# Mutating an antibody against a Rhizophagus lectin domain

The surface this antibody covers is a patchwork of strands and loops, with aromatic rings, several basic side chains and backbone groups open to hydrogen bonding. It belongs to a ricin B lectin domain-containing protein from Rhizophagus.

Target sequence: MTNYYWIIAQHSGKVLEVENGSFCSCANIIQHTKKSELDPFVDMQLWYFDGGFIVNKRSGFVIDVAEGTKIIQYPRKPEPSHNQEWEYNHEDNTIGLKSNRNFVLDVEVKMLL

Starting antibody Fv, heavy and light variable domains: VH: EVQLVQSGAEVKKPGASVKVSCKASGYTFTSFFIHWVRQAPGQGLEWMGRILPRDGDTNYAQKFQGRVTMTRDTSISTAYMELSRLRSDDTAVYYCARFAFDYWGQGTLVTVSS VL: QSVLTQPPSVSEAPRQRVTISCSGSSSNIGSNLVHWYQQLPGKAPKLLIYYDDKRPAGVSDRFSGSKSGTSASLAISGLQSEDEADYYCAALGADSPEMVFGGGTKLTVL

Modelled complex:
Amino acid sequence: MTNYYWIIAQHSGKVLEVENGSFCSCANIIQHTKKSELDPFVDMQLWYFDGGFIVNKRSGFVIDVAEGTKIIQYPRKPEPSHNQEWEYNHEDNTIGLKSNRNFVLDVEVKMLL
Amino acid sequence: EVQLVQSGAEVKKPGASVKVSCKASGYTFTSFFIHWVRQAPGQGLEWMGRILPRDGDTNYAQKFQGRVTMTRDTSISTAYMELSRLRSDDTAVYYCARFAFDYWGQGTLVTVSS
Amino acid sequence: QSVLTQPPSVSEAPRQRVTISCSGSSSNIGSNLVHWYQQLPGKAPKLLIYYDDKRPAGVSDRFSGSKSGTSASLAISGLQSEDEADYYCAALGADSPEMVFGGGTKLTVL
């Protein structure tokens, strides 16, 4: 049983990934066609959860909301971190910002085998 | 109270190997990359590589590729760095650090002398 | 051959202000956040400034960081003898998981 997940955007069927597999802080998180688990670059699309943080397998950065509504990867901040802590809502398949319940990602998760 | 506690100083002969340990506490060990950085006497900091404890995936600096092996034991929250075929210019203090480099181990002096 | 360039040494009198520069490129400082470390003799590096200009808890407000383009600065005001240390800037590279460190600056308080 694996601890890695794709995060699938419900409207497009695409998955969240770090744009171009970047190691830059502030790199965009975008939607892209799902890579197979055998793709040598699949780790830019793989995430794991640590409490409220959503961590990219490739970069080690977390999903962060920049000023406004921009979704980026960013180094993990000391807690509490109002713009980096998320919770999954099983009732409507969203991942919402803990500090602002109206800020949600309309996604579902699929576990890597 | 995040802590990274490293094993003690070592003296080695050229051609030997050294394995330095880094025991983590105060956080979820499997959630953060552990990086290894060294510092030769009187010199700056040099990145050696990283390991993700969750699955053991590694990335090594090209300079150390083929000589360094990074491992971990998640049951005791400990990361390891092994450097083989030691030479005198490997004499340095070796540090482990948690990504994003907010906490460092105390350092392990490795002396390579004949 | 440090990718991030720092002056090898700086010095200043007690209670004065000093600035330590760090010059990089678009592939490190220009693309990523800058951190500063203080290293006292015989000790591990200690995080002093993270994310360009933020201080961890317990770090005096005499220390401040800034960044412009591909250059960063650490400023230390009200200099004290216990500030004598080596100071390193660092940034992640754009294309690898490597942390790139500056060559270090030795601060002397006269």

All structures and binding effects here come from computation, and none has been measured. Numbering is sequential along each chain and follows no antibody scheme. Each candidate is built on and compared with the incumbent, the best design so far.

1. What does light p.Ala94Met do in CDR-L3? Prediction: it ranks worse than the starting design. Methionine keeps alanine's backbone hydrogen bond with target Phe23 and adds packing against target Cys24. The contacts do not explain the decline, but they show that touching more of the target need not help.

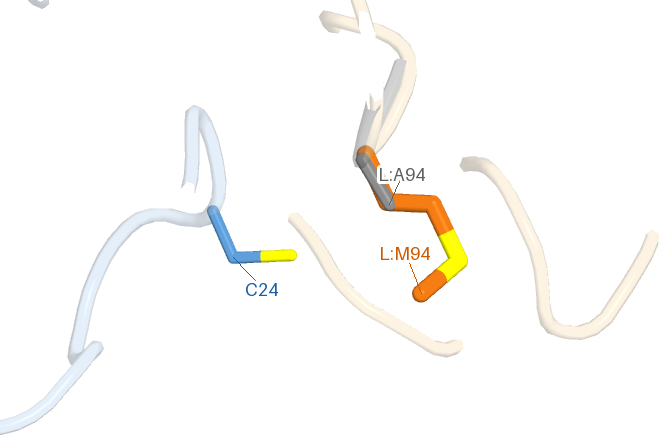
Light p.Ala94Met beside target Cys24, with the old side chain gray, the new one orange and the target blue. In every panel, a dashed line is a polar contact in that particular model; the text follows the consensus of the predictions, so the two can differ.

2. How do light p.Leu92His and p.Ala94Ile fare together? Prediction: they are expected to hurt badly. Light Leu92 lies against target Phe61, and light Ala94 bonds to the backbone of target Phe23. The candidate cannot be placed reliably on the target. Polar histidine may suit the phenyl ring poorly, or branched isoleucine may crowd the backbone pairing.

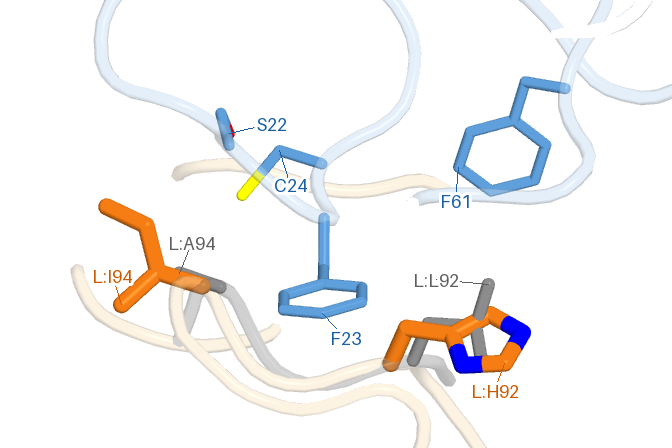
Light p.Ala94Ile and p.Leu92His with target Ser22, Phe23, Cys24 and Phe61.

3. What about light p.Asn32Val with light p.Ala94Tyr? Prediction: the pair ranks far worse. In CDR-L1, light Asn32 hydrogen-bonds to target Ser25 and the backbone of target Phe23, while resting against target Cys24. Valine's side chain cannot make those bonds, though the bulky tyrosine may share the blame. No dependable arrangement emerges to show new contacts.

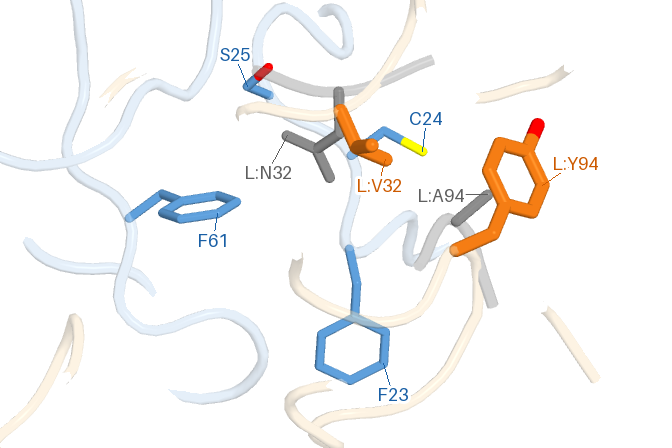
Light p.Asn32Val and p.Ala94Tyr near target Phe23, Cys24, Ser25 and Phe61.

4. What follows from light p.Tyr51Phe plus light p.Asp95Gly? Prediction: predicted affinity decreases sharply. Light Tyr51, in CDR-L2, meets target Tyr74 and Pro75 and hydrogen-bonds to the backbone of target Arg76, whereas light Asp95 only grazes target Phe23. The candidate's placement is uncertain. Removing the hydroxyl could cost that bond, and glycine could loosen CDR-L3.

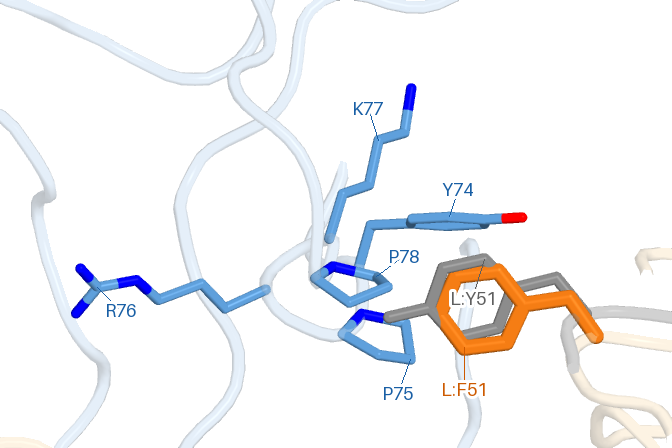
Light p.Tyr51Phe beside target Tyr74 through Pro78.

5. How does light p.Pro97Ile affect the design? Prediction: it is predicted to impair binding severely. This CDR-L3 proline sits against target Phe23, and with isoleucine the complex is poorly defined. Both residues are nonpolar, so proline's shape or its restraint on the loop probably matters.

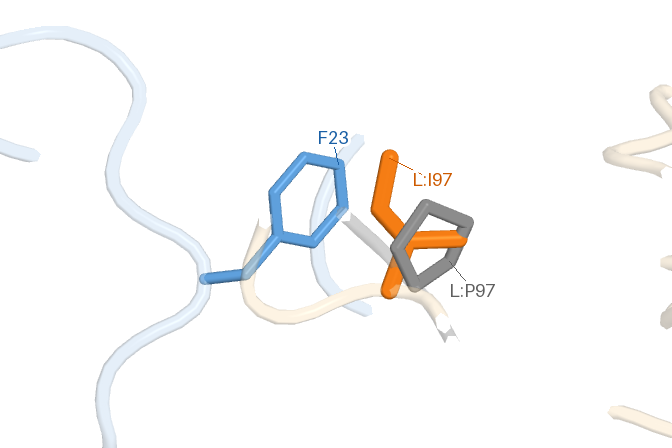
Light p.Pro97Ile, overlaid on the incumbent's pose, with target Phe23.

6. What happens with heavy p.Asp57Ser in CDR-H2? Prediction: the candidate ranks far worse. The aspartate forms a salt bridge with target Lys57, which short, neutral serine cannot replace. That loss is a plausible cause, although the new contacts cannot be determined.

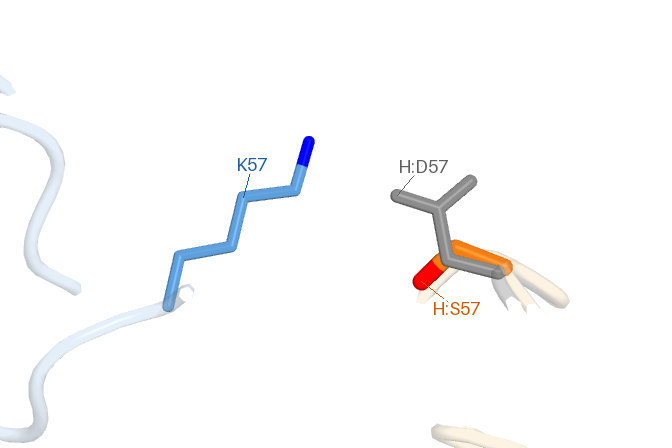
Heavy p.Asp57Ser with target Lys57.

7. Where do light p.Ala94Phe and p.Ser96Ile lead? Prediction: together they are predicted to be very harmful. Light Ala94 pairs with the backbone of target Phe23, a residue that light Ser96 merely brushes. The larger hydrophobic side chains yield no trustworthy fit, perhaps because this turn has little spare room.

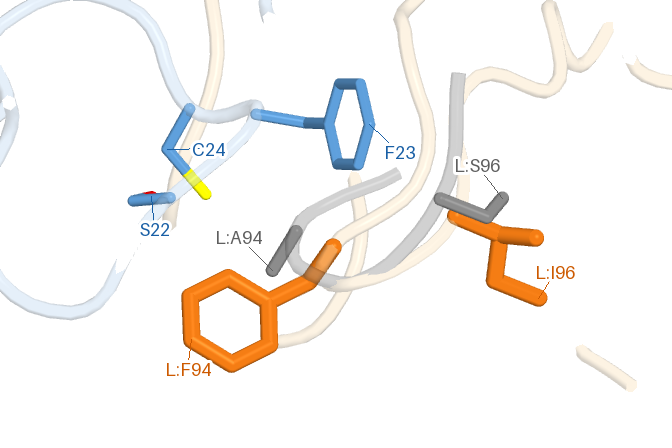
Light p.Ala94Phe and p.Ser96Ile near target Ser22, Phe23 and Cys24.

8. What is the effect of light p.Asn32Tyr with light p.Asp95Ser? Prediction: modelled affinity falls steeply. A large ring replaces the compact amide that bonds to target Phe23 and Ser25, while light position 95 loses its charge at the interface edge. Disrupted hydrogen bonding seems likely, but the geometry is unresolved and neither mutation is tested alone.

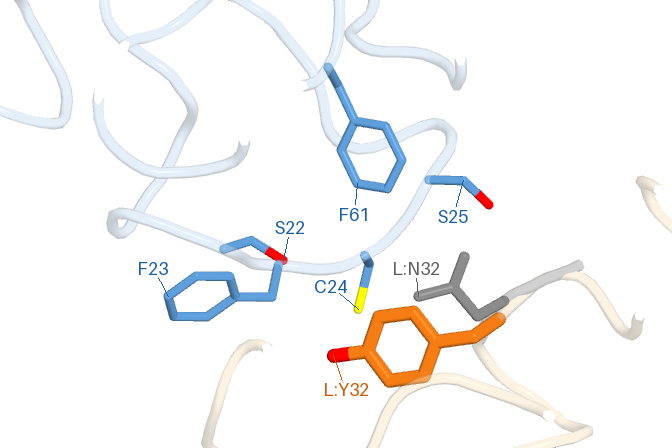
Light p.Asn32Tyr, overlaid on the incumbent's pose, with target Ser22 through Ser25 and Phe61.

9. How does heavy p.Phe33Gln combine with heavy p.Asp57Ser? Prediction: the combination is expected to hurt greatly. Heavy Phe33, in CDR-H1, covers target Gly60, where the absence of a side chain lets a ring approach closely. The candidate has no clear placement. Since the serine mutation is already damaging alone, glutamine's own effect remains unknown.

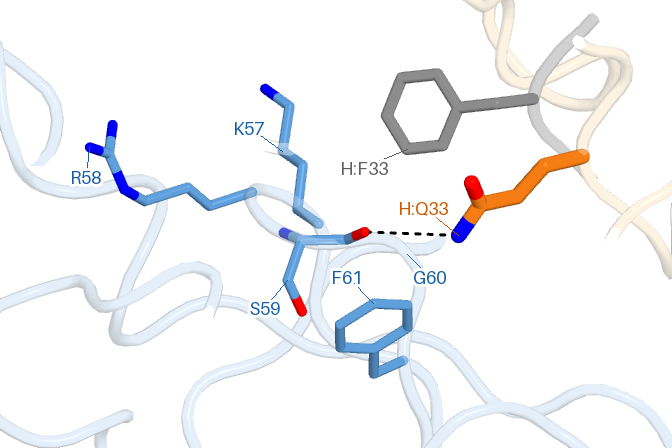
Heavy p.Phe33Gln beside target Lys57 through Phe61.

10. What does light p.Tyr51Asn do alone? Prediction: it ranks far below the incumbent. Asparagine can form hydrogen bonds, but it lacks tyrosine's reach toward target Arg76 and its broad face for target Tyr74 and Pro75. Those shortcomings may be why no convincing complex emerges.

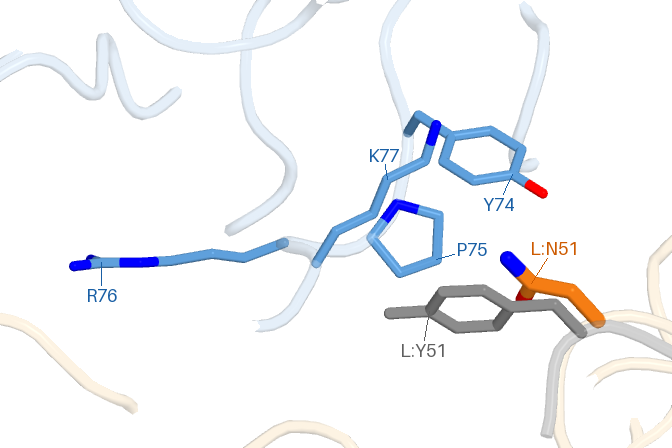
Light p.Tyr51Asn, overlaid on the incumbent's pose, with target Tyr74 through Lys77.

11. And light p.Ser96Leu? Prediction: it is predicted to be strongly harmful. Serine makes only glancing contact with target Phe23, and leucine's contacts cannot be assigned, so the interface offers little explanation. The shape of CDR-L3 may depend on a small residue here.

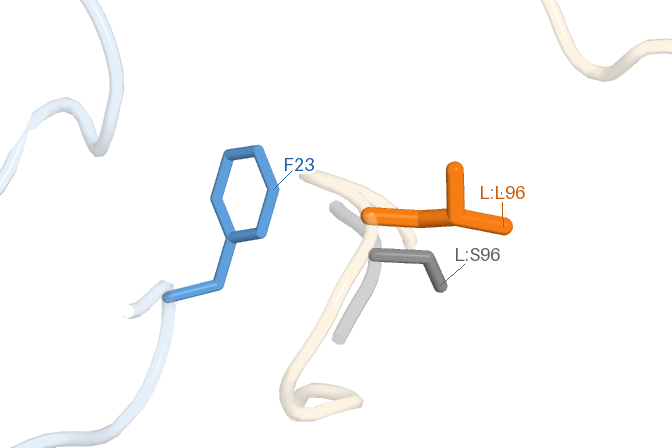
Light p.Ser96Leu with target Phe23.

12. What comes of heavy p.Arg54Tyr plus light p.Asn32Arg? Prediction: computed affinity decreases greatly. Heavy Arg54, in CDR-H2, lies against target Tyr4 and Tyr48, and a stiffer tyrosine may fit those rings poorly. On the light chain, arginine may be too long to reproduce asparagine's bonds to target Phe23 and Ser25. The structure is too uncertain to tell.

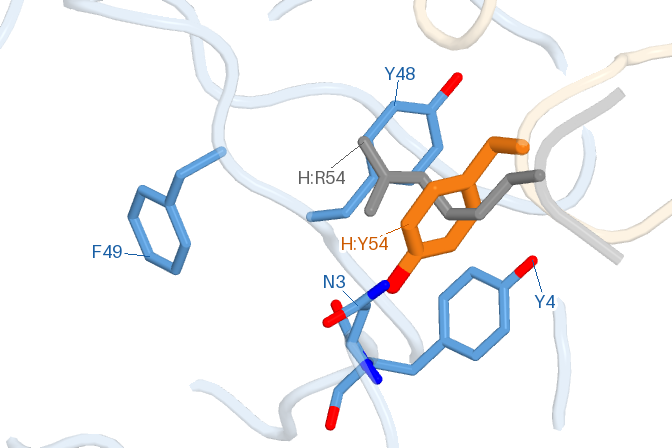
Heavy p.Arg54Tyr, overlaid on the incumbent's pose, with target Asn3, Tyr4, Tyr48 and Phe49.

13. How do heavy p.Arg54Glu and light p.Ser96Thr compare with the incumbent? Prediction: they rank far worse. Glutamate reverses the charge beside target Tyr4 and Tyr48, and aromatic faces generally prefer cations. Threonine adds a branch near target Phe23. Either could contribute, and the new contacts are undetermined.

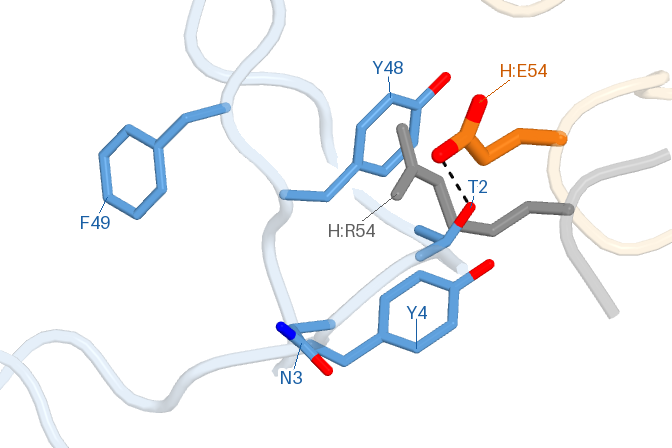
Heavy p.Arg54Glu near target Thr2, Asn3, Tyr4, Tyr48 and Phe49.

14. What does light p.Gly93Asn do in CDR-L3? Prediction: it is expected to help, and the candidate becomes the incumbent. Glycine and asparagine both just skim target Phe23, so direct contact does not account for the gain. Replacing flexible glycine might steady the loop between light Leu92 and Ala94, both of which engage the target.

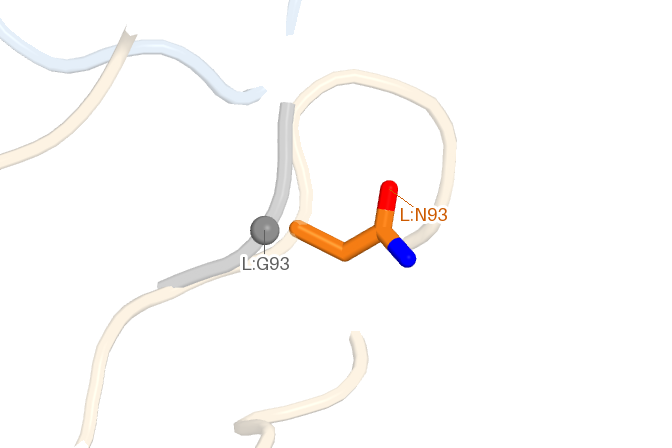
Light p.Gly93Asn, with no target residue close enough to draw.

15. What about heavy p.Phe99Glu with light p.Asn32Ile? Prediction: the pair is predicted to impair binding greatly. Heavy Phe99, in CDR-H3, rests on target Gly60 and Phe61, a nonpolar patch where a charge is probably costly. Isoleucine also removes the amide facing target Phe23 and Ser25. No reliable fit results, and the two effects cannot be separated.

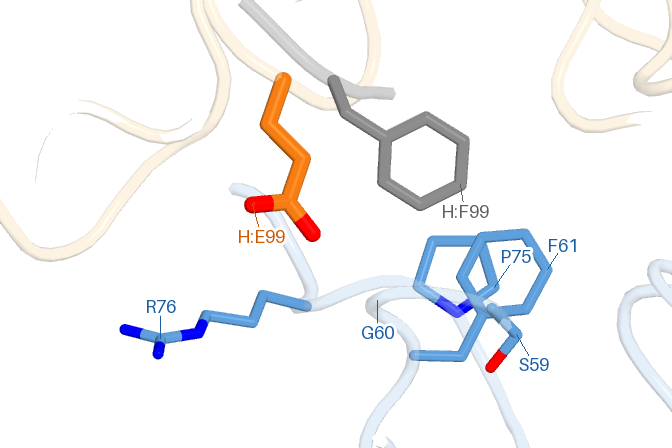
Heavy p.Phe99Glu with target Ser59, Gly60, Phe61, Pro75 and Arg76.

16. How do heavy p.Thr30Ile and light p.Leu33Val fare? Prediction: predicted affinity increases, and both join light Asn93 in the new incumbent. In CDR-H1, threonine grazes target Tyr48, while isoleucine has no lasting target contact. In CDR-L1, valine keeps leucine's contact with target Tyr74 but loses target Ser25. Meanwhile, light Tyr51 gains packing against target Lys77. The shorter valine may let the light chain settle differently, but neither mutation can be credited alone.

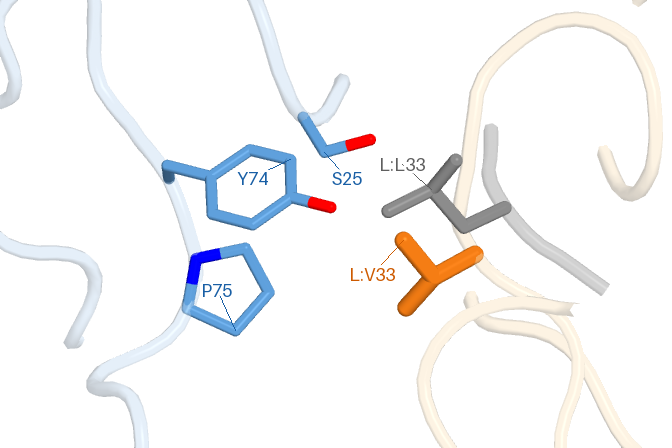
Light p.Leu33Val with target Ser25, Tyr74 and Pro75.

17. What happens with heavy p.Arg50Met and light p.Tyr51Phe? Prediction: they are expected to hurt substantially. Heavy Arg50, in CDR-H2, hydrogen-bonds to the backbone of target Arg58, as light Tyr51 does to that of target Arg76. Both replacements keep bulk but lose the side-chain donor, which may explain why the complex becomes ill-defined.

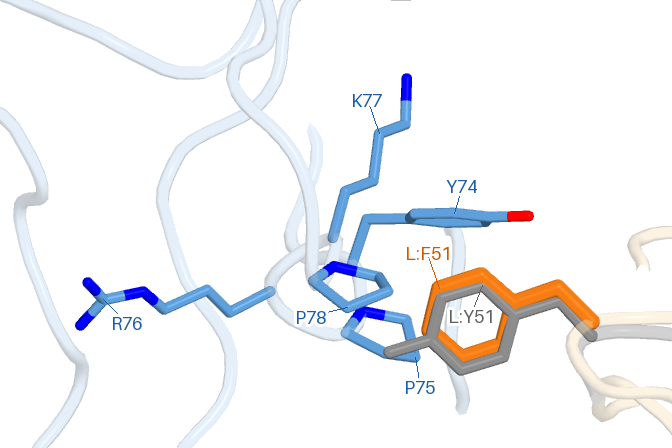
Light p.Tyr51Phe alongside target Tyr74 through Pro78.

18. Where do light p.Tyr51Thr and p.Ser96Leu leave the design? Prediction: it ranks far worse. Threonine is probably too short to follow tyrosine along target Tyr74 through Lys77, though its contacts are unknown. The leucine near target Phe23 is harmful alone in an earlier candidate, so it could also account for the drop.

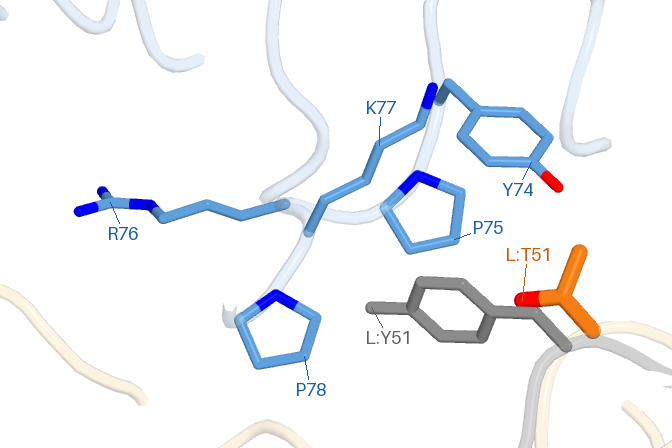
Light p.Tyr51Thr, overlaid on the incumbent's pose, with target Tyr74 through Pro78.

The best design overall is candidate 16, carrying heavy p.Thr30Ile, light p.Leu33Val and light p.Gly93Asn. It ranks far better than the start, and its interface is predicted with moderate confidence.

Final sequence: VH: EVQLVQSGAEVKKPGASVKVSCKASGYTFISFFIHWVRQAPGQGLEWMGRILPRDGDTNYAQKFQGRVTMTRDTSISTAYMELSRLRSDDTAVYYCARFAFDYWGQGTLVTVSS VL: QSVLTQPPSVSEAPRQRVTISCSGSSSNIGSNVVHWYQQLPGKAPKLLIYYDDKRPAGVSDRFSGSKSGTSASLAISGLQSEDEADYYCAALNADSPEMVFGGGTKLTVL

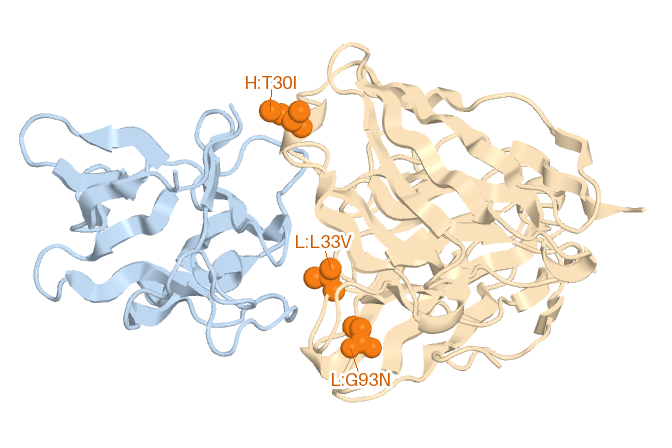
The final complex, with the target pale blue, the binder pale orange and side chains that differ from the start as orange spheres.

On the heavy chain, the predictions favor acidic Asp55 and Asp57 facing target Lys57, even though heavy Asp57 also lies near target Asp43. Aromatic heavy Phe33 and Phe99 cover the patch at target Gly60 and Phe61. Heavy Arg54 lays a long cationic side chain against target Tyr4 and Tyr48, while heavy Ser31 and Arg50 supply hydrogen bonds to target Asp50 and Arg58, respectively. Of these positions, only heavy Asp57 is tested alone.

On the light chain, they favor a hydroxyl-bearing ring at position 51 along target Tyr74 through Lys77, and a compact amide at 32 for target Phe23 through Ser25. Nonpolar light Val33, Leu92 and Pro97 meet the target's aromatic rings. The predictions argue against removing hydrogen-bonding or salt-bridging groups, and against enlarging light Ala94 or Ser96. They favor keeping those anchors and making modest changes beside them, such as asparagine at light position 93.